Recognition of the toxin RelE by a helical minibinder

The surface that the binder covered on RelE, a bacterial addiction module toxin, centred on a helix and a neighbouring strand with the loop that follows it. The binder was a 72-residue minibinder. All structures and effects on binding described here were predicted by computation, and none was measured.

Target sequence: MYQIKLTAQAKKELKKIKLLHQKAIDAVFEDLKENPRLGKPLTRELTGKYSYKIGVYRLIYSINAKDKIIFILTAGHRLTIYK

Starting binder sequence: DEEYDEMLERASPQEIVDYLIKSLAFLASHPEYRDFVRDMRARVRRIVRNGMDKGALIKLAKIVTYAVKAAQ

This is the structural model for those sequences.
């Protein structure tokens, strides 16, 4: 069973997300523990990482199969909103 | 929600599949869920083909339910 770990960036991004969206993303994290390769494998400079889209949100993560760790690298809005 | 969890535990696998189909149709009307709906539909079909494991269906139903609530 894989363990989910979040980077500091991903934790910060998740805190900005409304509760119902956070619950949806948390449920996806539980699903990833059993199904690590559900996301789309990325290419080029992000080769080796995966992308999972749900609504307006996108998770980017990497898999350490040796240690059975999924690192959530970003967990933010798919569209960047400039302030 | 404990009431929702109890309802899923009482539901038949077919009832959960029917719920998933209806809920995913709702999400399909939202363009931001296009990839999610495609993926979930494929997963539901795979579960049905492989014997309709209820535990797997419940897991998907929970994700889809939160997605529907978030989209409303």
């Amino acid at each position: 069973m894989y363990q989910i770990k979040l980077t500091a960036q991903a934790k910060k991004e998740l805190k900005k997300i409304k509760l119902l969206h956070q619950k949806a993303i948390d449920a996806v994290f539980e699903d990833l523990k059993e199904n690590p390769r559900l996301g789309k494998p990325l290419t080029r400079e992000l080769t080796g990482k995966y992308s999972y889209k749900i609504g307006v949100y996108r998770l980017i993560y990497s898999i350490n199969a040796k240690d059975k760790i999924i690192f959530i690298l970003t967990a933010g809005h798919r569209l960047t909103i400039y302030k | 929600d404990e009431e929702y969890d109890e309802m899923l535990e009482r539901a038949s696998p077919q009832e959960i599949v029917d719920y998933l189909i209806k809920s995913l149709a709702f999400l399909a009307s939202h363009p931001e869920y296009r990839d999610f709906v495609r993926d979930m539909r494929a997963r539901v079909r795979r579960i049905v083909r492989n014997g309709m494991d209820k535990g797997a269906l419940i897991k998907l139903a929970k994700i889809v339910t939160y997605a529907v609530k978030a989209a409303q």

The target helix ran from L20 and H21, past the small side chains of A24 and A27, to the acidic D31 and E34. Helix 4 of the binder lay along it, while helix 3 and the preceding loop reached the target's K53, I54, G55 and V56. Each variant was made from, and compared with, the best design so far, called the template.

With K59Y, the predicted affinity of the binder for RelE fell. K59, in helix 4, had rested against the target's D31 and formed a salt bridge with E34. The variant could not be placed reliably on the target, but tyrosine presumably lacked the positive charge that suited this acidic patch.

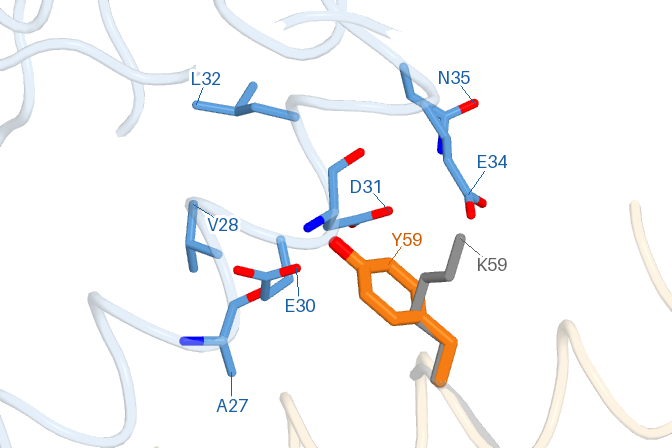
K59Y laid onto the template's pose near target D31 and E34, with the old side chain gray, the new one orange and target residues blue. These views use one predicted model apiece and draw its polar contacts as dashes; the text counts only contacts that most of the models share.

After R43N, the binder showed a computed loss in affinity relative to the template. From helix 3, R43 had paired with the target's D31 and touched L38. No dependable binding mode emerged, though a short, neutral asparagine would be expected to give up both reach and charge.

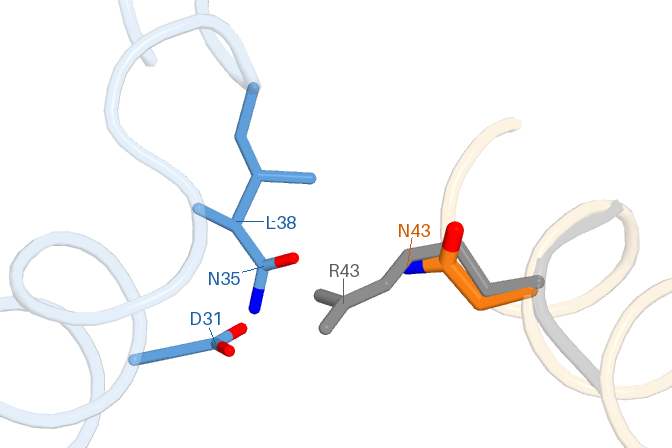
R43N laid onto the template's pose near target D31, N35 and L38.

Within the binder, the F36D change decreased the modelled affinity. The ring of F36, in helix 3, had lain against the target's I54. The variant's placement was uncertain, but a carboxylate beside isoleucine would probably shed water without finding a polar partner in return.

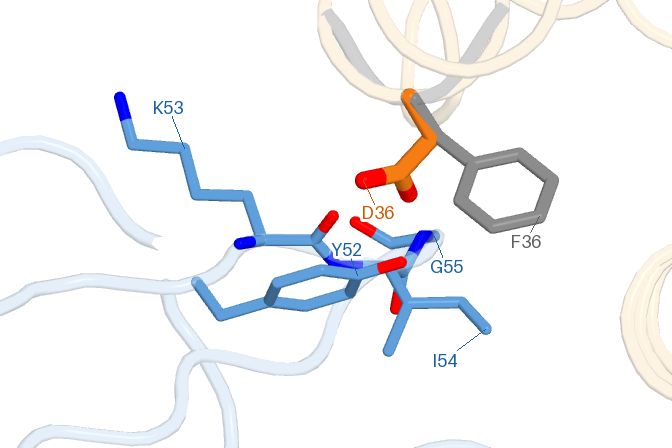
F36D superimposed on the template's pose beside target K53, I54 and G55.

The helix 4 substitution A70Q weakened predicted binding. The binder's alanine had fitted against L20 and H21 of the target. Glutamine may have been too long for that space, although the complex was too uncertain to show this.

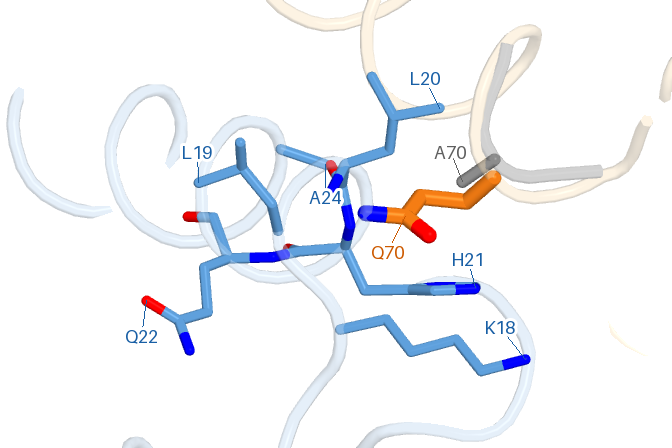
A70Q laid onto the template's pose beside target L20 and H21.

With K59I, the computed affinity dropped. Isoleucine could not reproduce the lysine's salt bridge to the target's E34, and no reliable arrangement was found. As with tyrosine, the likely cost was a neutral side chain facing carboxylates.

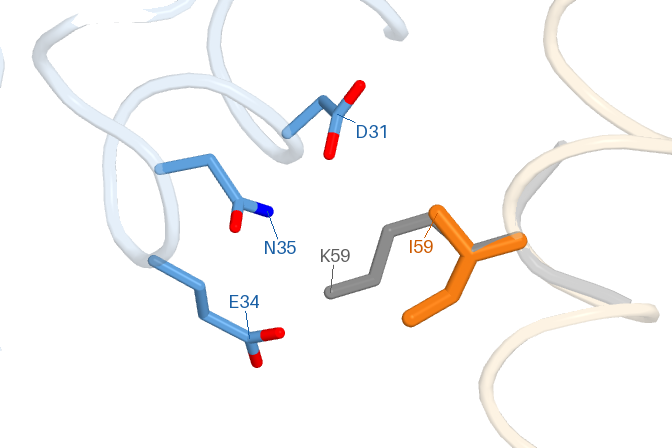
K59I superimposed on the template's pose near target D31, E34 and N35.

After Y66A, the binder was predicted to lose affinity. Y66, in helix 4, had covered the target's K23 and A24. The new contacts could not be established, but a methyl group could hardly replace the broad surface of an aromatic ring.

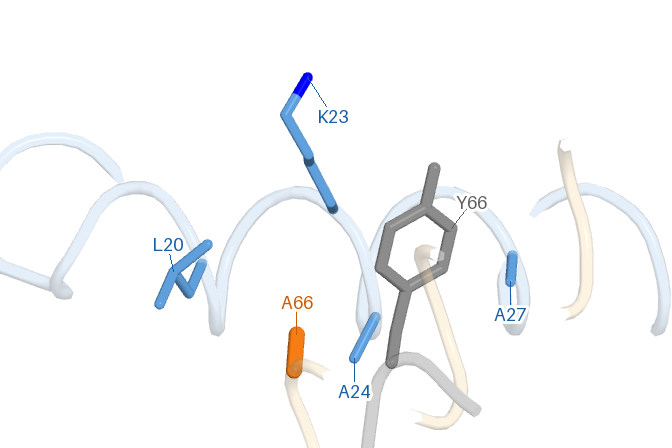
Y66A with target L20, K23, A24 and A27.

In the binder's loop before helix 3, the E32L change decreased the expected affinity. E32 had lain against the target's G55 and V56 and made a backbone hydrogen bond with R78. Glutamate may have suited the vicinity of that arginine better than leucine, but without a trustworthy model of the variant the cause remained open.

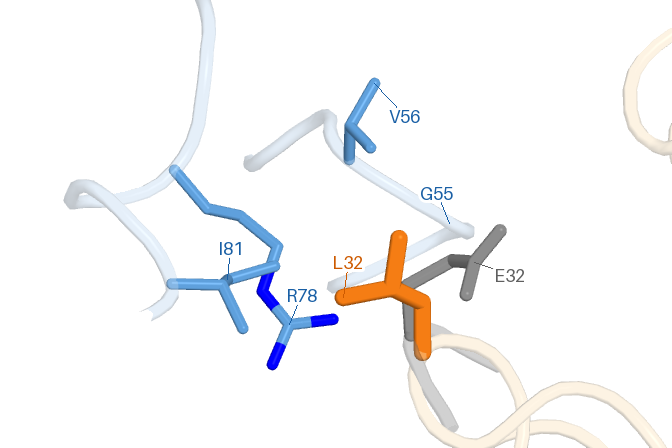
E32L with target G55, V56 and R78.

The modest enlargement A70V in the binder weakened modelled binding. Valine brought a branched side chain to the site where alanine had met the target's L20 and H21, and the binding mode was left unresolved. Together with the glutamine result, this suggested that size mattered here more than polarity.

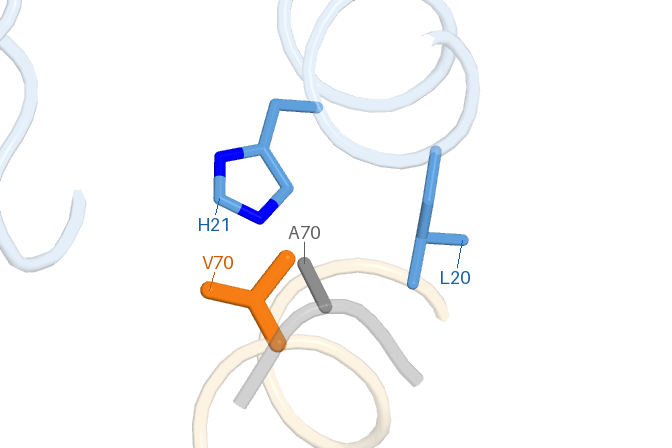
A70V beside target L20 and H21.

With K59R, the predicted affinity rose sharply. Lysine had formed its salt bridge with the target's E34, whereas arginine bridged to D31 and leaned against E34. The broad guanidinium group retained the charge and probably offered better hydrogen-bonding geometry toward D31. The binder's E32 lost its backbone hydrogen bond with the target's R78, evidently a tolerable loss. This variant became the template.

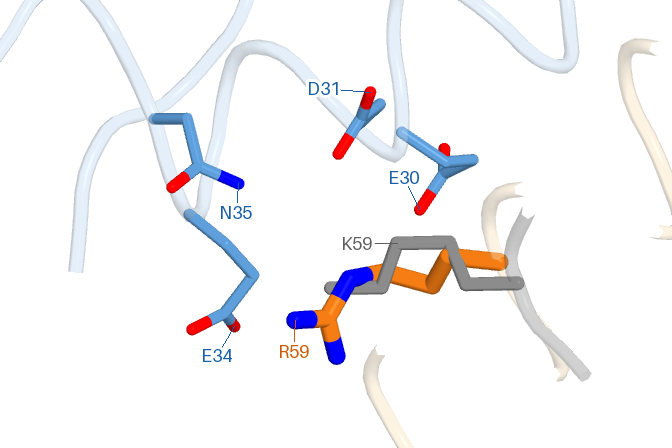
K59R with target E30, D31, E34 and N35.

After A67L, the binder showed a large computed gain in affinity over the template. Alanine, in helix 4, had only grazed the target's A24 and I54, while leucine settled against both, apparently filling a hydrophobic gap between helix and strand. The binder's Y33 and F36 lost their contacts with I54 in this model. A67L was carried forward with K59R.

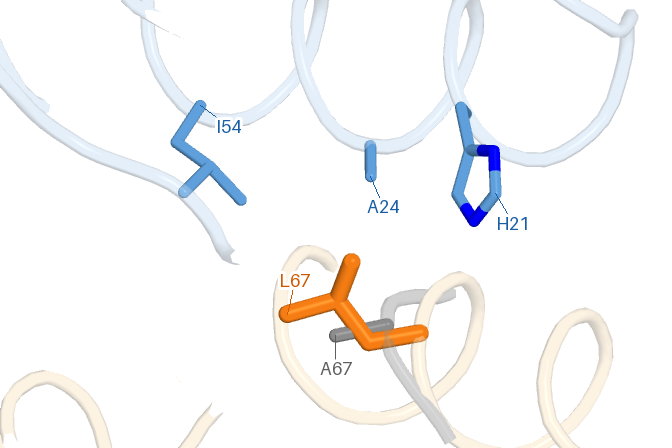
A67L with target H21, A24 and I54.

Within the binder, the T65I change increased the predicted affinity. Neither threonine nor isoleucine at this helix 4 position made a persistent contact with RelE, so the contacts did not explain the result. Isoleucine generally favors a helix more than threonine does and may have steadied the binder itself. The template now carried K59R/T65I/A67L.

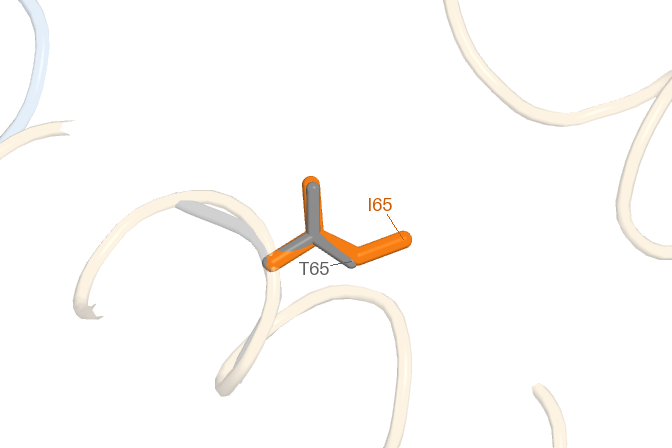
T65I, with no target residue close enough to be drawn.

The aromatic-to-amide substitution Y66Q in the binder greatly weakened computed binding. Glutamine still reached the target's K23 and A24, as tyrosine had. The difference therefore seemed to lie in the quality of the contact, with a narrow, flexible polar chain burying less surface than a rigid ring.

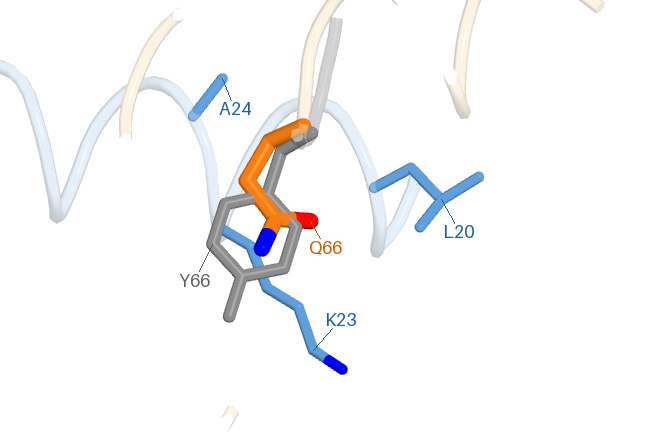
Y66Q with target L20, K23 and A24.

With Y33S, the modelled affinity fell steeply. The tyrosine in the binder's loop had lain over the target's G55, which serine scarcely reached. Glycine leaves the backbone exposed, and a flat ring was probably well suited to covering it. The binder's E32 regained its backbone hydrogen bond with the target's R78, and its D35 formed a salt bridge with the target's K53, but these did not compensate.

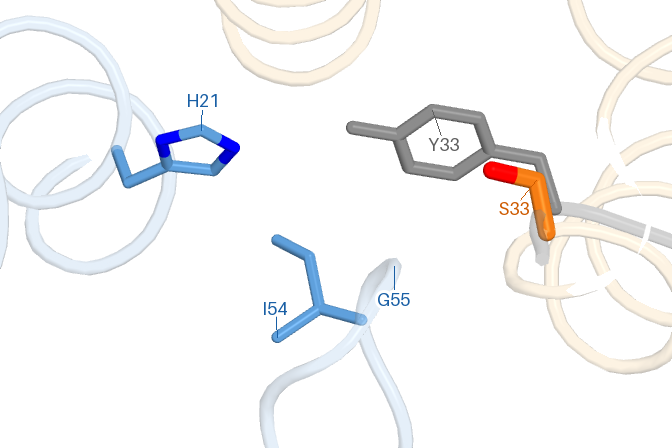
Y33S with target H21, I54 and G55.

After K69M, the binder's predicted affinity was about level with that of the template, which was retained. Both side chains rested against the target's L20 from helix 4. This implied that lysine contributed through its hydrocarbon stem, which methionine could mimic, and that its charge mattered little.

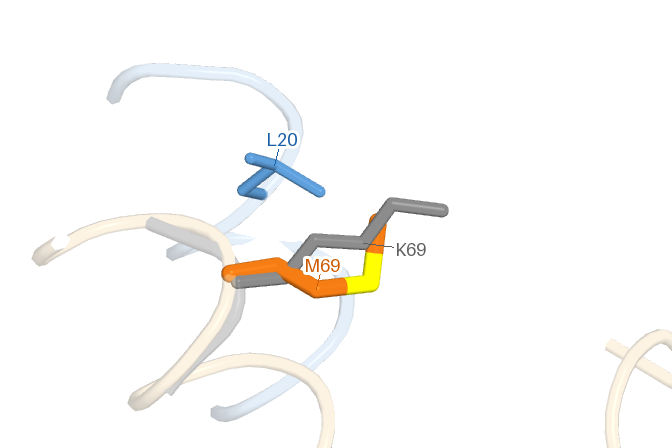
K69M beside target L20.

Within the binder, the Y66R change decreased the computed affinity. Arginine kept the contacts with the target's K23 and A24, and a salt bridge appeared between the binder's D35 and the target's K53. The loss of the ring, perhaps with an added positive charge near K23, seemed to outweigh that bridge.

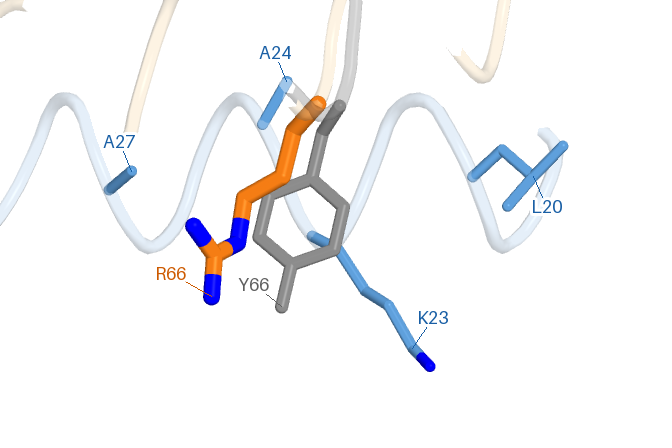
Y66R with target L20, K23, A24 and A27.

The helix 3 substitution R43I weakened predicted binding. The salt bridge to the target's D31 disappeared, and isoleucine only brushed L38. Nearby, the binder's R59 gained close contact with D31 while I63 lost it. As with asparagine, the result pointed to a need for a long, positively charged side chain.

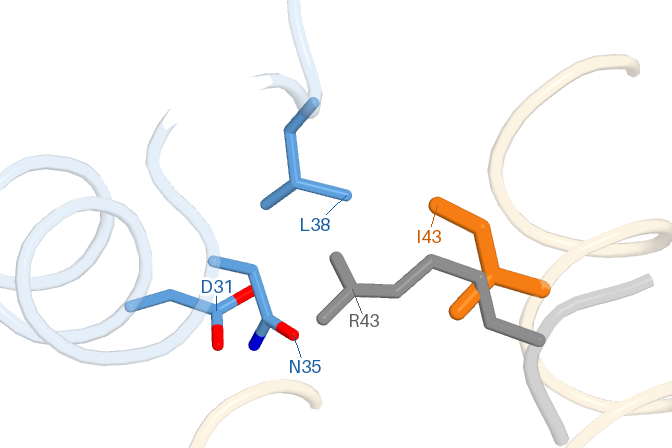
R43I with target D31, N35 and L38.

With A70M, the expected affinity fell markedly. Methionine still touched the target's L20 and H21, and the binder's Y66 gained a contact with L20. However, R59 lost its salt bridge to the target's D31, and L67 its contact with A24. The larger residue probably shifted helix 4, consistent with the glutamine and valine results.

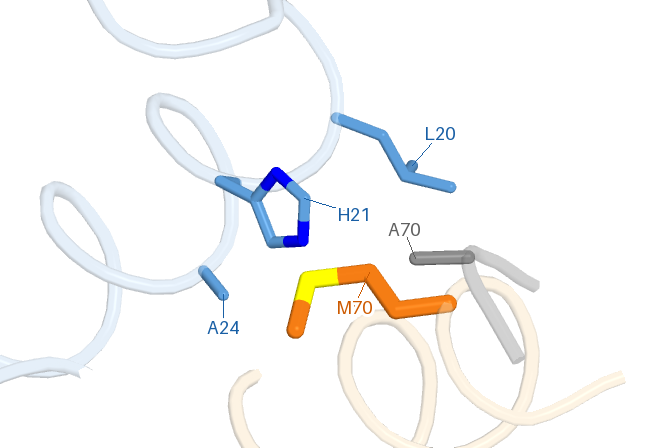
A70M with target L20, H21 and A24.

After I63E, the binder showed a large predicted loss in affinity. I63, in helix 4, had nestled against the target's A27, V28 and D31. Glutamate kept these neighbours, and both it and the binder's R43 gained hydrogen bonds to the target's Y52. Its carboxylate, however, sat close to that of D31, and repulsion in a partly nonpolar site was the likely penalty.

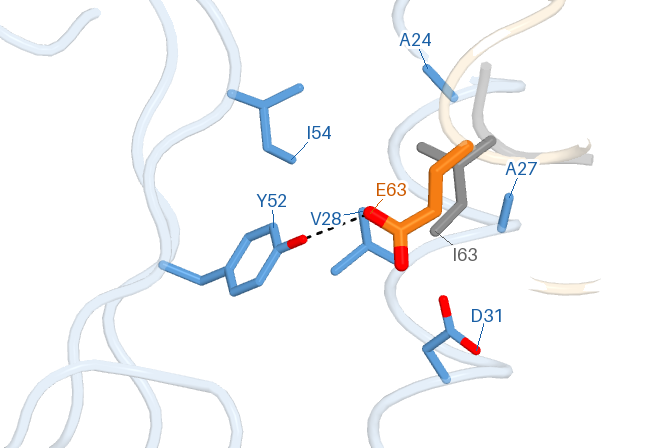
I63E with target A27, V28, D31 and Y52.

Within the binder, the Y66K change greatly decreased the modelled affinity. Lysine touched the target's K23 and A24, and the binder's D35 again paired with the target's K53. Repulsion from K23 may have contributed, but neutral alanine and glutamine had also lost ground, so the missing ring was the explanation common to all.

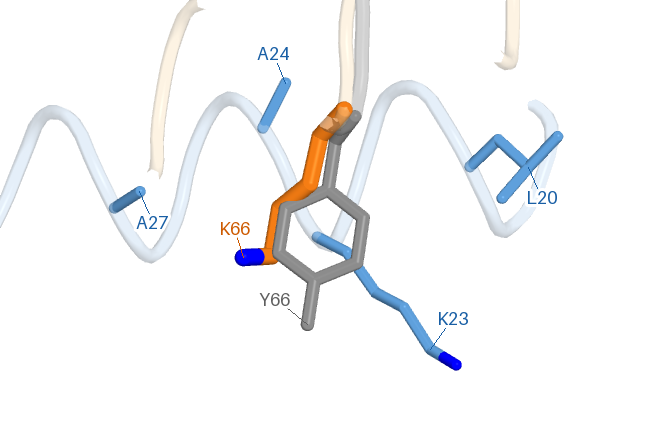
Y66K with target L20, K23, A24 and A27.

The best design overall carried K59R/T65I/A67L. It was predicted to bind far better than the starting design, and its interface was modelled with confidence.

Final binder sequence: DEEYDEMLERASPQEIVDYLIKSLAFLASHPEYRDFVRDMRARVRRIVRNGMDKGALIRLAKIVIYLVKAAQ

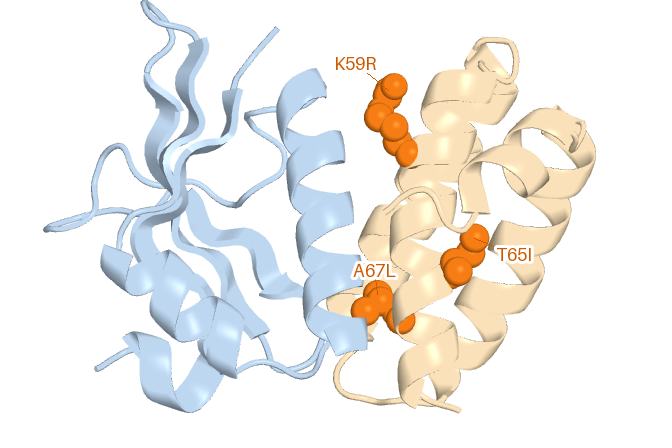
The final complex, with RelE pale blue, the binder pale orange and the side chains of K59R/T65I/A67L as orange spheres.

At the acidic end of the target helix, the predictions favored arginine at binder positions 43 and 59, both paired with D31. Along the nonpolar middle they favored aliphatic side chains, with isoleucine at 63 against the target's A27 and V28 and leucine at 67 spanning A24 and I54. Aromatic rings were preferred at 66 over the target's K23 and A24, at 33 over G55, and at 36, which touched I54 in the final model, although positions 33 and 36 were each tested against only one alternative. Position 70 did best as alanine, position 69 accepted lysine or methionine, and isoleucine was favored at 65 without steady target contact.

The predictions disfavored neutral residues in place of the cations facing D31 and E34, carboxylates at binder positions 36 and 63, leucine at 32, removal of the interface rings and added bulk at 70. Extra size helped where a gap appeared to exist, while new hydrogen bonds or salt bridges did not make up for a lost ring or for like charges brought together.